# Antibody substitutions against a histidine kinase

Target, a histidine kinase from the Terrabacteria group: MKVRVETIADLNETEIVVRCPERDEEVERVVSALGFFEKAVMARKDGRTFRIPPADIYYFEAVDDKTYVCLRKDVCETTMRLYEIESLFRGSTFLRVNRNTIVDAAKIRSFKSALNGRMEARLENGEAIEISRAYVSALKLMLGGRGK

Starting antibody Fv, numbered sequentially along each chain: VH: DVQLQESGPSLVKPSQTLSLTCSVTGDSITHDEWSWIRKFPGNRLEYMGFVNSSGITDYNPSLKSRISITRDTSKNQYYLDLNSVTTEDTATYYCANLERGYWGQGTLVTVSA VL: DIVLTQSPATLSVTPGNSVSLSCRASQSVNRNLHWYQQKSHESPRLLIKYASTLVSGIPSRFSGSGSGTDFTLSINSVETEDFGMYFCQQDKDELITFGGGTKLEIK

This is the structural model for those sequences.
């Protein structure tokens, strides 16, 4: 894949153009990555508002009526609801894993079986997330597509 | 405002399939979880199962062999099929979005010979 | 299965007095405990979510407290429209369960 940058003095905004003989899986991965870069979550902590890049997010968790953005070592609050987050990140590695949690599957280090068809996922930062039985198949499909 | 309404037969014979429709207005069934709950005579509520934003379903284990929940996103409707009913399935059936507290008005289904 | 036990089964009260309804879970549900009111021939109406959060449009005389296994719904100065059934519900587990209900009736 070739990457080329052209400077055009009268351009009103930066453009990215993908030229390809056909829209194959590699092209779709590139397009998804570019969309992911432009997606960000606005979150609050200690009276400050942050623009959180998706790559920094380990999981989202709904607790009571609030949704939290959980980073490697930090937690912020967002006004987005979980279904809005699912919609924003459709086609990404973010996946609903129980009624209250959306996790970045790319941040899962390991997992093991649990009772009643559940699983436990261990994240790269050491946290554990429960995967409810209804969501196990979708997670396995995503992880199996990664060759694991 | 979000509204849910159940529809279907009020009388079903034993061994037949109970089939109900939930029509949703004011919100998309591709958001959140959409459930079926039933209330037996004597006021006992039983959660039956859901279909969620991605079309994933899950069911009460006590019903798993007999229950199916499906949806039609173009009609904004979801459905309950309960196979092989007996008189013990006589109840008022509700569709609901439990997370947001939306309930239909309920429909009484009697299972009788 | 997480069993929710409500007590008392029936509570008789004169309008104007205050009452408390109990819900006890067989294992911890953290704060994933919600309260409903259901009047005769009506659908359940969500009053309190996550143990203590009053739902928009619900009168402030309703309040909830507790966490873990012991939860309380309180009604301050009961009004005539408050009579009916009250249910607790948990969603900590995949299998959602309901309590057996408390009937609030006029004394």
């Amino acid at each position: 894949m070739k990457v080329r940058v052209e400077t055009i003095a009268d351009l009103n905004e930066t453009e990215i153009v993908v030229r390809c003989p056909e829209r194959d899986e590699e092209v779709e991965r590139v397009v998804s990555a570019l969309g992911f870069f432009e997606k960000a979550v606005m979150a609050r902590k200690d009276g400050r508002t942050f623009r959180i890049p998706p790559a920094d997010i380990y999981y989202f968790e709904a607790v009571d009526d609030k949704t939290y953005v959980c980073l490697r070592k930090d937690v912020c609050e967002t006004t987005m609801r979980l279904y809005e987050i699912e919609s924003l990140f459709r086609g990404s590695t973010f996946l609903r894993v129980n009624r209250n949690t959306i996790v970045d599957a790319a941040k899962i280090r390991s997992f093991k079986s649990a009772l009643n068809g559940r699983m436990e996922a261990r994240l790269e930062n050491g946290e554990a997330i429960e995967i409810s039985r209804a969501y196990v198949s979708a997670l396995k499909l995503m992880l199996g597509g990664r060759g694991k | 405002d979000v509204q849910l309404q159940e529809s279907g037969p009020s009388l079903v014979k034993p061994s037949q399939t109970l089939s109900l429709t939930c029509s949703v207005t004011g919100d998309s069934i591709t958001h959140d979880e959409w459930s079926w709950i039933r209330k037996f005579p004597g006021n006992r509520l039983e959660y039956m199962g859901f279909v969620n934003s991605s079309g994933i379903t899950d069911y009460n284990p006590s019903l798993k062999s007999r229950i199916s929940i499906t949806r039609d996103t173009s009609k904004n409707q979801y459905y309950l099929d309960l196979n092989s009913v007996t008189t013990e399935d006589t109840a008022t059936y509700y569709c609901a979005n439990l997370e947001r507290g939306y309930w239909g008005q309920g429909t009484l289904v009697t299972v009788s010979a | 299965d997480i069993v929710l036990t409500q007590s008392p089964a029936t509570l008789s009260v004169t309008p104007g007095n205050s009452v408390s309804l109990s819900c006890r879970a067989s294992q911890s549900v953290n704060r994933n405990l919600h309260w409903y009111q259901q009047k005769s021939h009506e659908s359940p109406r969500l009053l309190i979510k996550y143990a203590s959060t009053l739902v928009s449009g619900i009168p402030s005389r309703f309040s909830g407290s507790g966490s873990g296994t012991d939860f309380t719904l309180s009604i301050n100065s009961v009004e005539t429209e408050d009579f009916g059934m009250y249910f607790c519900q948990q969603d900590k587990d995949e299998l959602i369960t309901f309590g057996g209900g408390t009937k609030l009736e006029i004394k």

All structures and binding effects described here are computed, not observed in experiments.

## 1. VH D32P

VH Asp32, in CDR-H1, forms a salt bridge with target Arg81. What does proline do here?

Prediction: The variant ranks far worse than the starting design and has no reliable pose. Proline removes the charge and restricts the backbone, and either could be responsible.

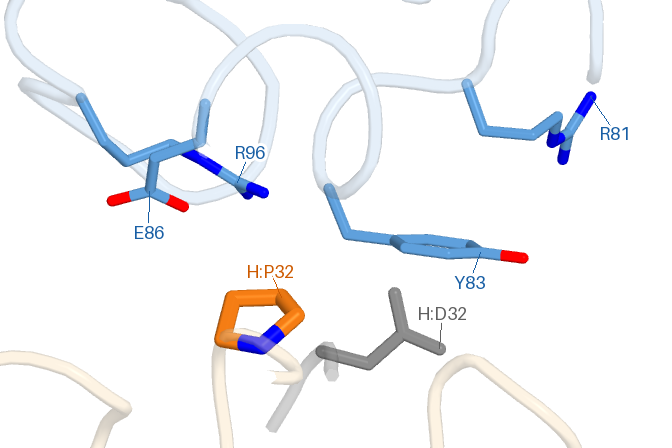
VH D32P near target Arg81 and Tyr83, with the old side chain gray, the new one orange and target residues blue. Dashes in these pictures mark polar contacts in a single prediction; a bond that most other predictions lack is treated as absent in the text.

## 2. VL Y50F

VL Tyr50, in CDR-L2, rests against target Asp64 and Asp65. Does its hydroxyl matter?

Prediction: Predicted affinity decreases, and the placement becomes uncertain. A polar ring tip probably suits these carboxylates better, so the starting design remains the incumbent.

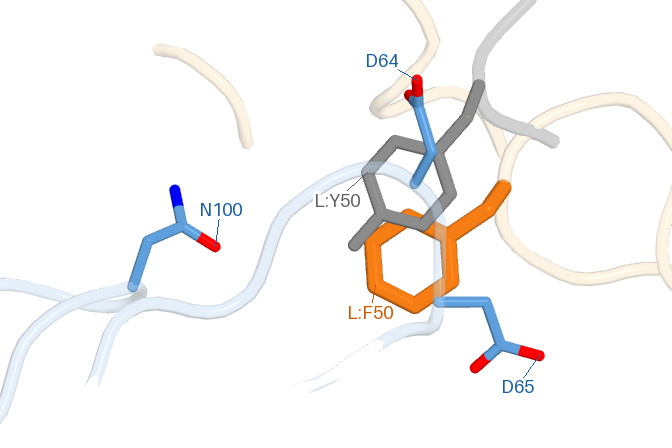
VL Y50F with target Asp64 and Asp65.

## 3. VH N52D / VL E94D

VH Asn52, in CDR-H2, hydrogen-bonds to target Tyr135. VL Glu94, in CDR-L3, touches target Ser132 and pairs with Arg118. What if both become aspartate?

Prediction: This is a better predicted binder and becomes the incumbent. VH Asp52 keeps its hydrogen bond, although it lies near the negative target Glu86. VL Asp94 retains the old contacts and adds a salt bridge to target Arg133 and a hydrogen bond to Ser132, while VL Tyr50 loses contact with target Asp65. The added polar contacts may explain the gain, but neither substitution is tested alone.

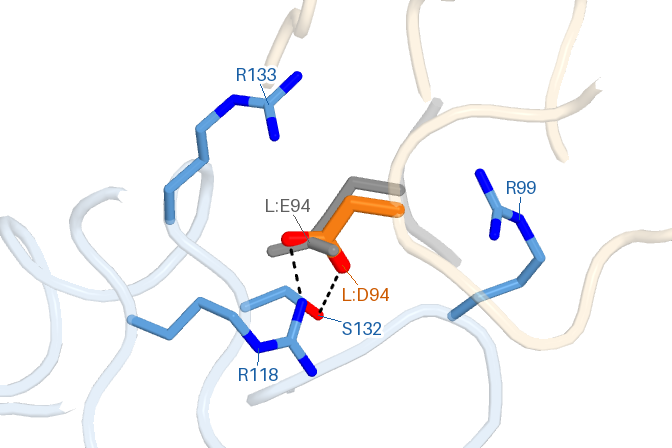
VL E94D with target Arg118, Ser132 and Arg133.

## 4. VH S53D

VH Ser53, in CDR-H2, hydrogen-bonds to target Glu86. How does aspartate compare?

Prediction: It ranks worse than the incumbent. VH Asp53 touches target Tyr83 and pairs with Arg96, but puts a negative charge beside Glu86. Trading a hydrogen bond for repulsion likely outweighs the new salt bridge.

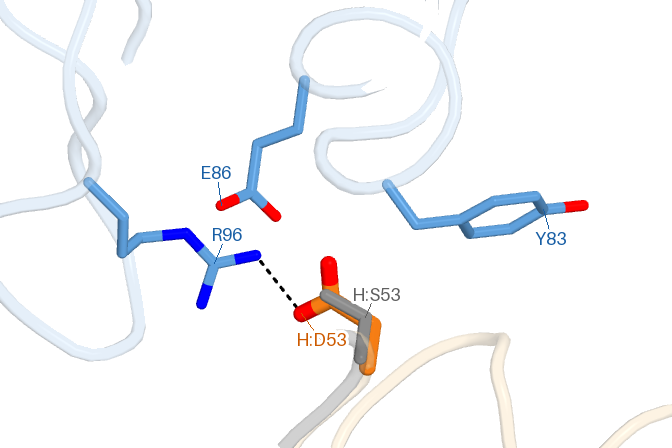
VH S53D with target Tyr83, Glu86 and Arg96.

## 5. VH H31M

VH His31, in CDR-H1, lies against target Tyr83 and hydrogen-bonds to it. What happens with methionine?

Prediction: Predicted affinity decreases sharply, and no dependable complex emerges. Methionine has neither a flat ring nor strong hydrogen-bonding ability, both of which may matter beside this tyrosine.

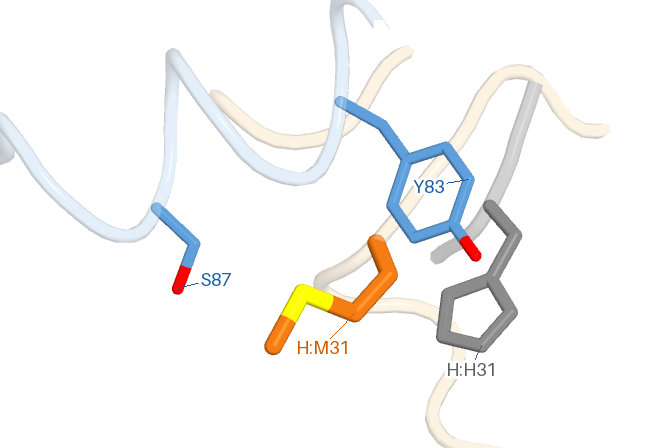
VH H31M with target Tyr83 and Ser87.

## 6. VH I56L

VH Ile56, in CDR-H2, sits against target Ala134 and Tyr135. How does its isomer leucine fare?

Prediction: The variant is a poorer predicted binder. Leucine touches the same pair, but VH Asp58 loses its packing against target Arg133. Isoleucine's branch near the backbone may fit this helical surface better.

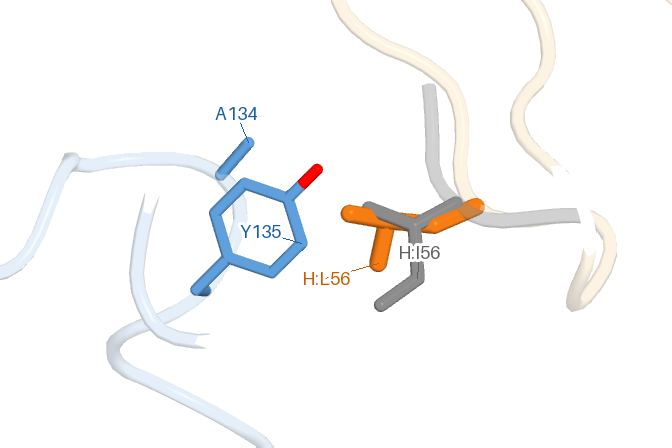
VH I56L with target Ala134 and Tyr135.

## 7. VH D58Q / VL D94H

VH Asp58, in CDR-H2, touches target Ala134 and pairs with Arg133. VL Asp94 pairs with target Arg118 and Arg133 and hydrogen-bonds to Ser132. What follows from replacing both acids?

Prediction: The variant ranks far worse, with its position on the target unresolved. Removing two negative charges from an arginine-rich patch is a plausible cause, though their shares cannot be separated.

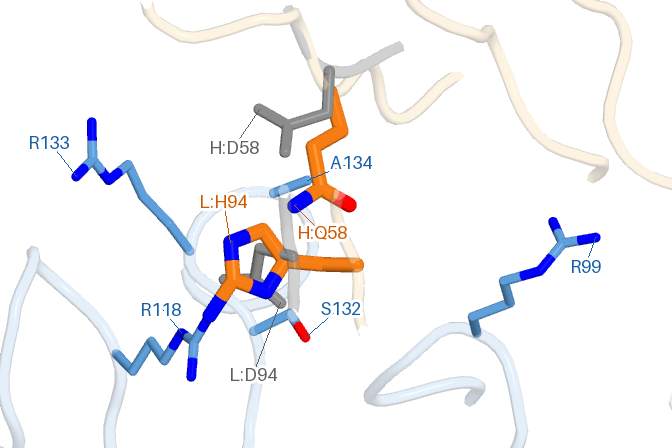
VL D94H and VH D58Q with target Arg118, Ser132, Arg133 and Ala134.

## 8. VH T57M

VH Thr57, in CDR-H2, only grazes target Ala134. What does a longer side chain do?

Prediction: Predicted affinity is essentially unchanged, and the incumbent stays. Methionine makes the same marginal contact, suggesting that this side chain contributes little.

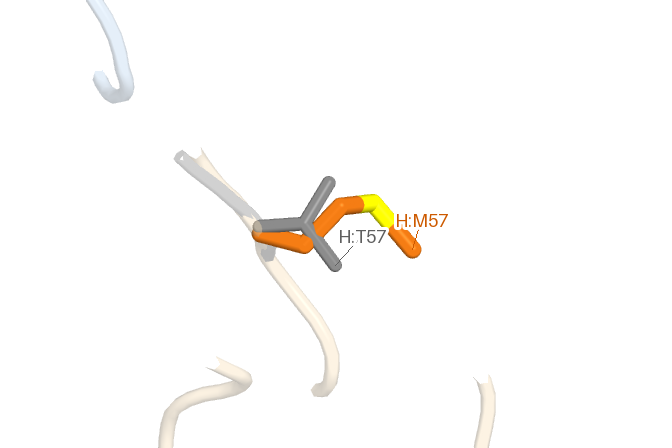
VH T57M, with no target residue close enough to be drawn.

## 9. VH T30S

VH Thr30, in CDR-H1, has only faint contact with target Tyr83. Serine lacks one methyl group; what is the effect?

Prediction: This is a much poorer predicted binder, without a trustworthy pose. The contacts do not explain so large a loss.

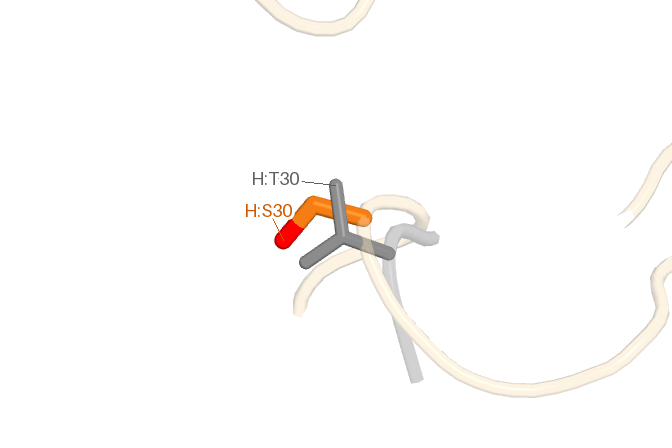
VH T30S laid onto the earlier design's pose, with no target residue close enough to be drawn.

## 10. VH F50I

VH Phe50, in CDR-H2, lightly brushes target Arg99, Ala134 and Tyr135. What if isoleucine replaces the ring?

Prediction: The variant ranks far worse and cannot be placed with confidence. Such light contacts hardly account for this; the ring may also support neighboring binder residues.

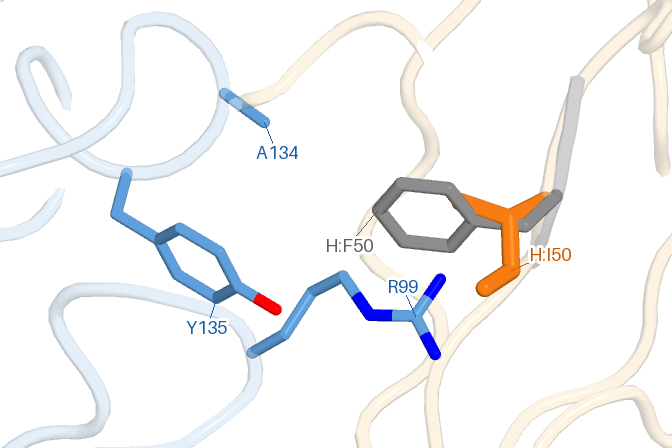
VH F50I with target Arg99, Ala134 and Tyr135.

## 11. VH D58R

VH Asp58 lies against target Arg133 and Ala134, forming a salt bridge with the arginine. What does reversing its charge do?

Prediction: Predicted affinity decreases steeply, leaving no reliable pose. A bulky positive side chain would probably repel target Arg133. Both variants that remove this acid therefore fare badly.

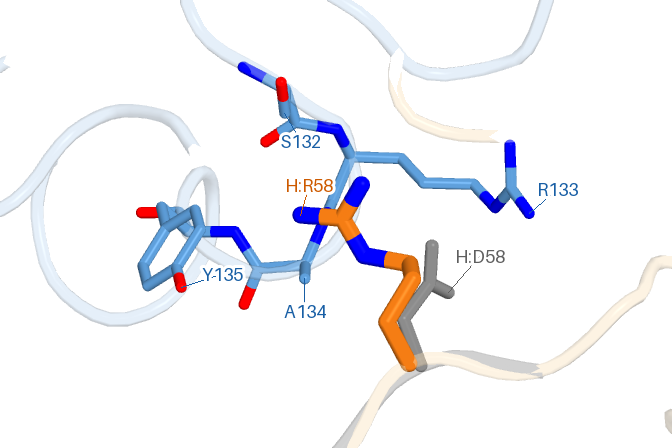
VH D58R laid onto the earlier design's pose, with target Arg133 and Ala134.

## 12. VH H31R / VH R100G

VH His31 contacts and hydrogen-bonds to target Tyr83, while VH Arg100, in CDR-H3, sits near the like-charged target Arg81. How do arginine and glycine, respectively, perform?

Prediction: Together they rank far worse, and the binding geometry is uncertain. Losing the histidine ring may again be costly, but glycine could also loosen CDR-H3, so neither substitution can be singled out.

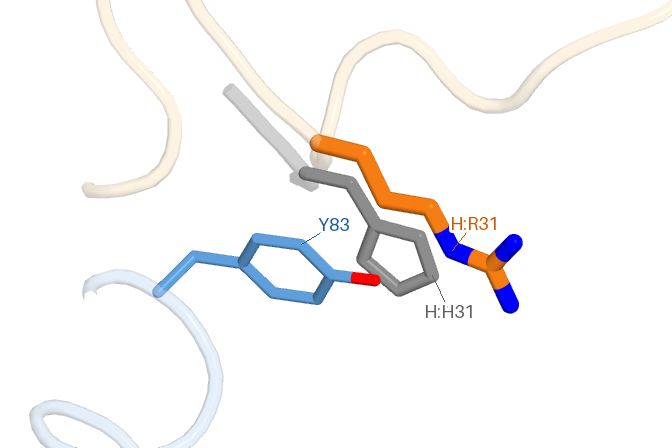
VH H31R with target Tyr83.

## 13. VH I56M

VH Ile56 covers target Ala134 and Tyr135. How does an unbranched side chain compare?

Prediction: Methionine gives a poorer predicted binder despite touching both residues. As with leucine, the contacts say little about why, but shape seems to matter beyond hydrophobicity.

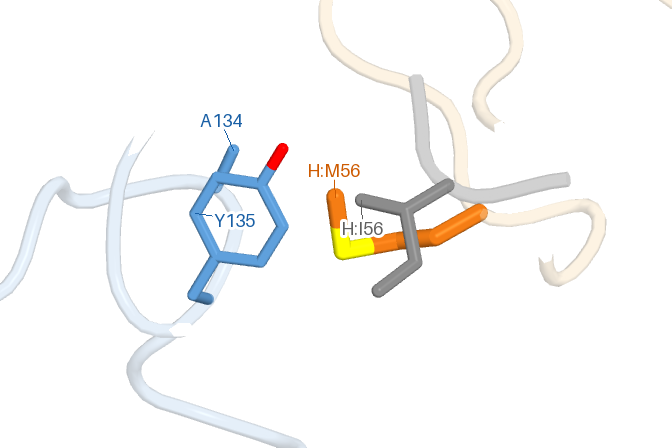
VH I56M with target Ala134 and Tyr135.

## 14. VL L95N

VL Leu95, in CDR-L3, has no persistent contact with the target. What changes with asparagine?

Prediction: Predicted affinity increases, and this variant becomes the incumbent. VL Asn95 hydrogen-bonds to target Arg133, VH Pro61 settles against that arginine, and VL Asp91 gains a salt bridge to target Arg99. In exchange, VL Asp94 loses its bridge to target Arg133, and VH Asp58 loses packing against target Arg133 and Ala134. An amide oxygen suits arginine's hydrogen-bond donors, which may favor this rearrangement.

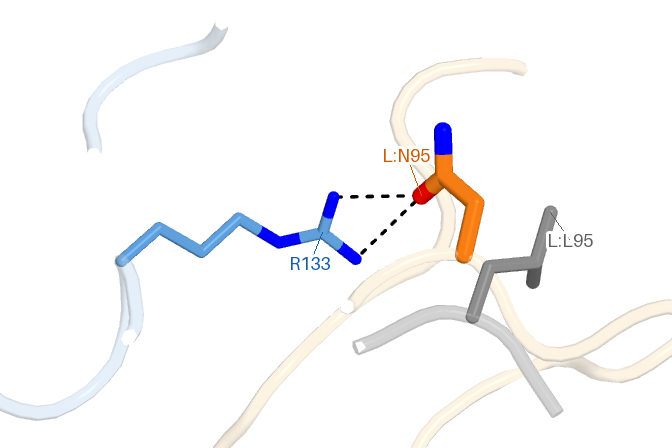
VL L95N with target Arg133.

## 15. VH E33N

VH Glu33, in CDR-H1, forms a salt bridge with target Arg99. What does a shorter, neutral amide do?

Prediction: It ranks better and takes over as the incumbent. VH Asn33 lies against target Arg99 and hydrogen-bonds to its backbone. VH Phe50 now packs against that arginine, and VH Glu99 supplies a salt bridge to it. The smaller residue apparently allows a closer fit while another acid provides the charge.

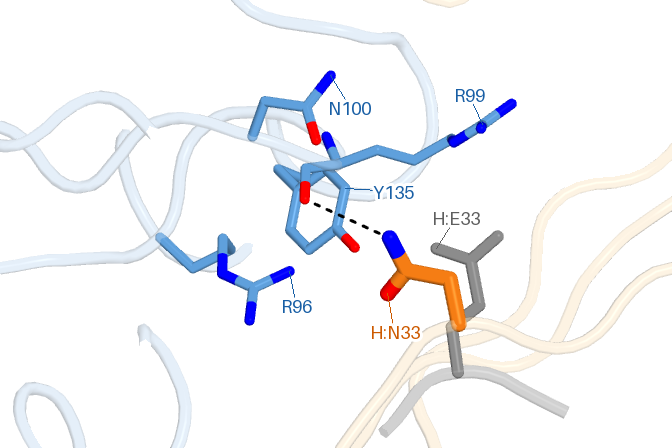
VH E33N with target Arg96, Arg99, Asn100 and Tyr135.

## 16. VH F50R

In the incumbent, VH Phe50 rests against target Arg99. How does arginine fare in its place?

Prediction: Predicted affinity decreases. VH Arg50 keeps the contact, and VL Asp91 also packs against target Arg99. Since isoleucine ranks worse too, the aromatic ring itself seems useful, and added positive charge may be a further burden.

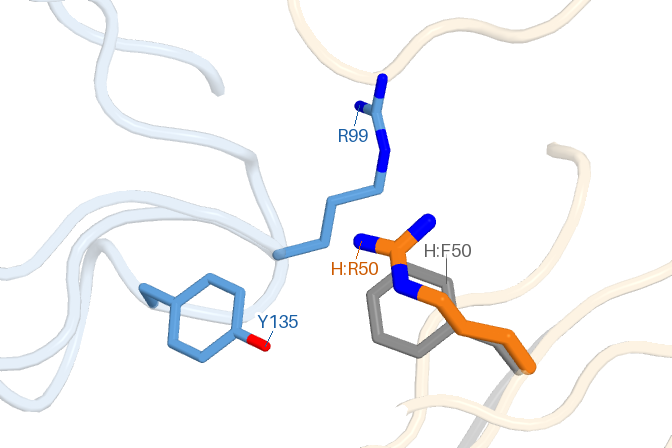
VH F50R with target Arg99 and Tyr135.

## 17. VH D52I

VH Asp52 touches target Tyr135 and hydrogen-bonds to it. What if the position becomes hydrophobic?

Prediction: The variant ranks far worse. Isoleucine contacts target Arg96 and Tyr135 but cannot make the hydrogen bond that both asparagine and aspartate provide. New contacts from VH Asn33 to target Arg96 and from VL Lys49 to target Asp64 apparently fail to compensate.

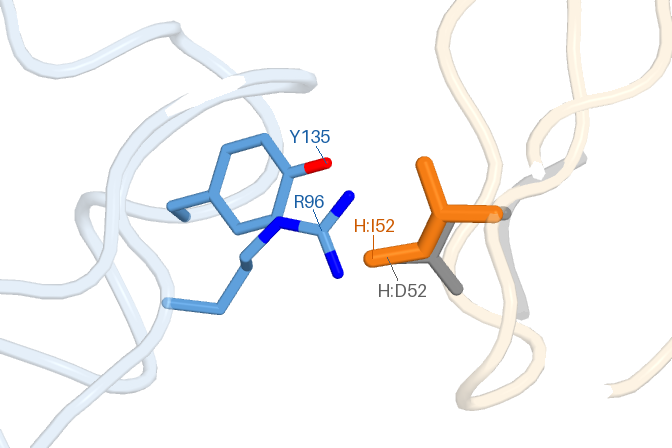
VH D52I with target Arg96 and Tyr135.

## The final design

The best design is variant 15, carrying VH E33N/N52D and VL E94D/L95N. It ranks far better than the start, and its interface is predicted with confidence.

Final sequence: VH: DVQLQESGPSLVKPSQTLSLTCSVTGDSITHDNWSWIRKFPGNRLEYMGFVDSSGITDYNPSLKSRISITRDTSKNQYYLDLNSVTTEDTATYYCANLERGYWGQGTLVTVSA VL: DIVLTQSPATLSVTPGNSVSLSCRASQSVNRNLHWYQQKSHESPRLLIKYASTLVSGIPSRFSGSGSGTDFTLSINSVETEDFGMYFCQQDKDDNITFGGGTKLEIK

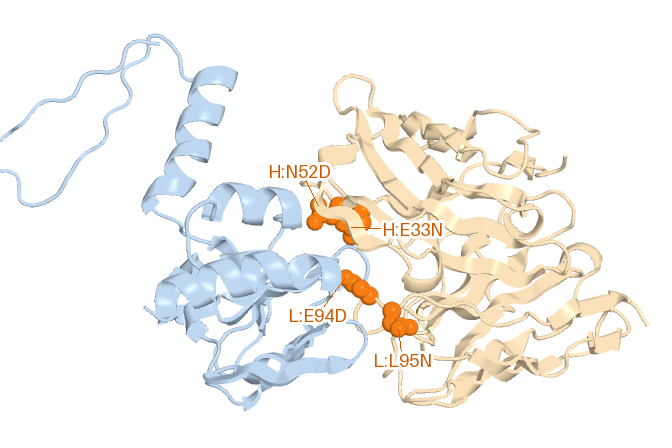
The final complex, with the target pale blue, the binder pale orange and side chains that differ from the start as orange spheres.

## What does this target want from a binder?

The predictions favor acids facing the target's arginines: VH Asp32 at Arg81, VH Asp58 at Arg133 and VH Glu99 at Arg99. They also favor short polar side chains, with VH Asn33 and VL Asp94 reaching the backbone of target Arg99 in the final model, and VH Asp52 bonding to target Tyr135. Asparagine is preferred to leucine at VL 95, although its bond to target Arg133 is not evident in the final model.

Rings and shape appear to matter as well: VH His31 against target Tyr83, VH Phe50 against target Arg99, and VH Ile56 over target Ala134 and Tyr135. The target's acidic spots suit hydroxyls or positive charge, with VH Ser53 at Glu86 and VL Tyr50 and Lys49 at the Asp64–Asp65 loop.

The predictions argue against an acid at VH 53, arginine at VH 50 or 58, proline at VH 32 and isoleucine at VH 52. Even conservative substitutions at VH 30, VH 56 and VL 50 lower predicted affinity, whereas VH 57 tolerates methionine.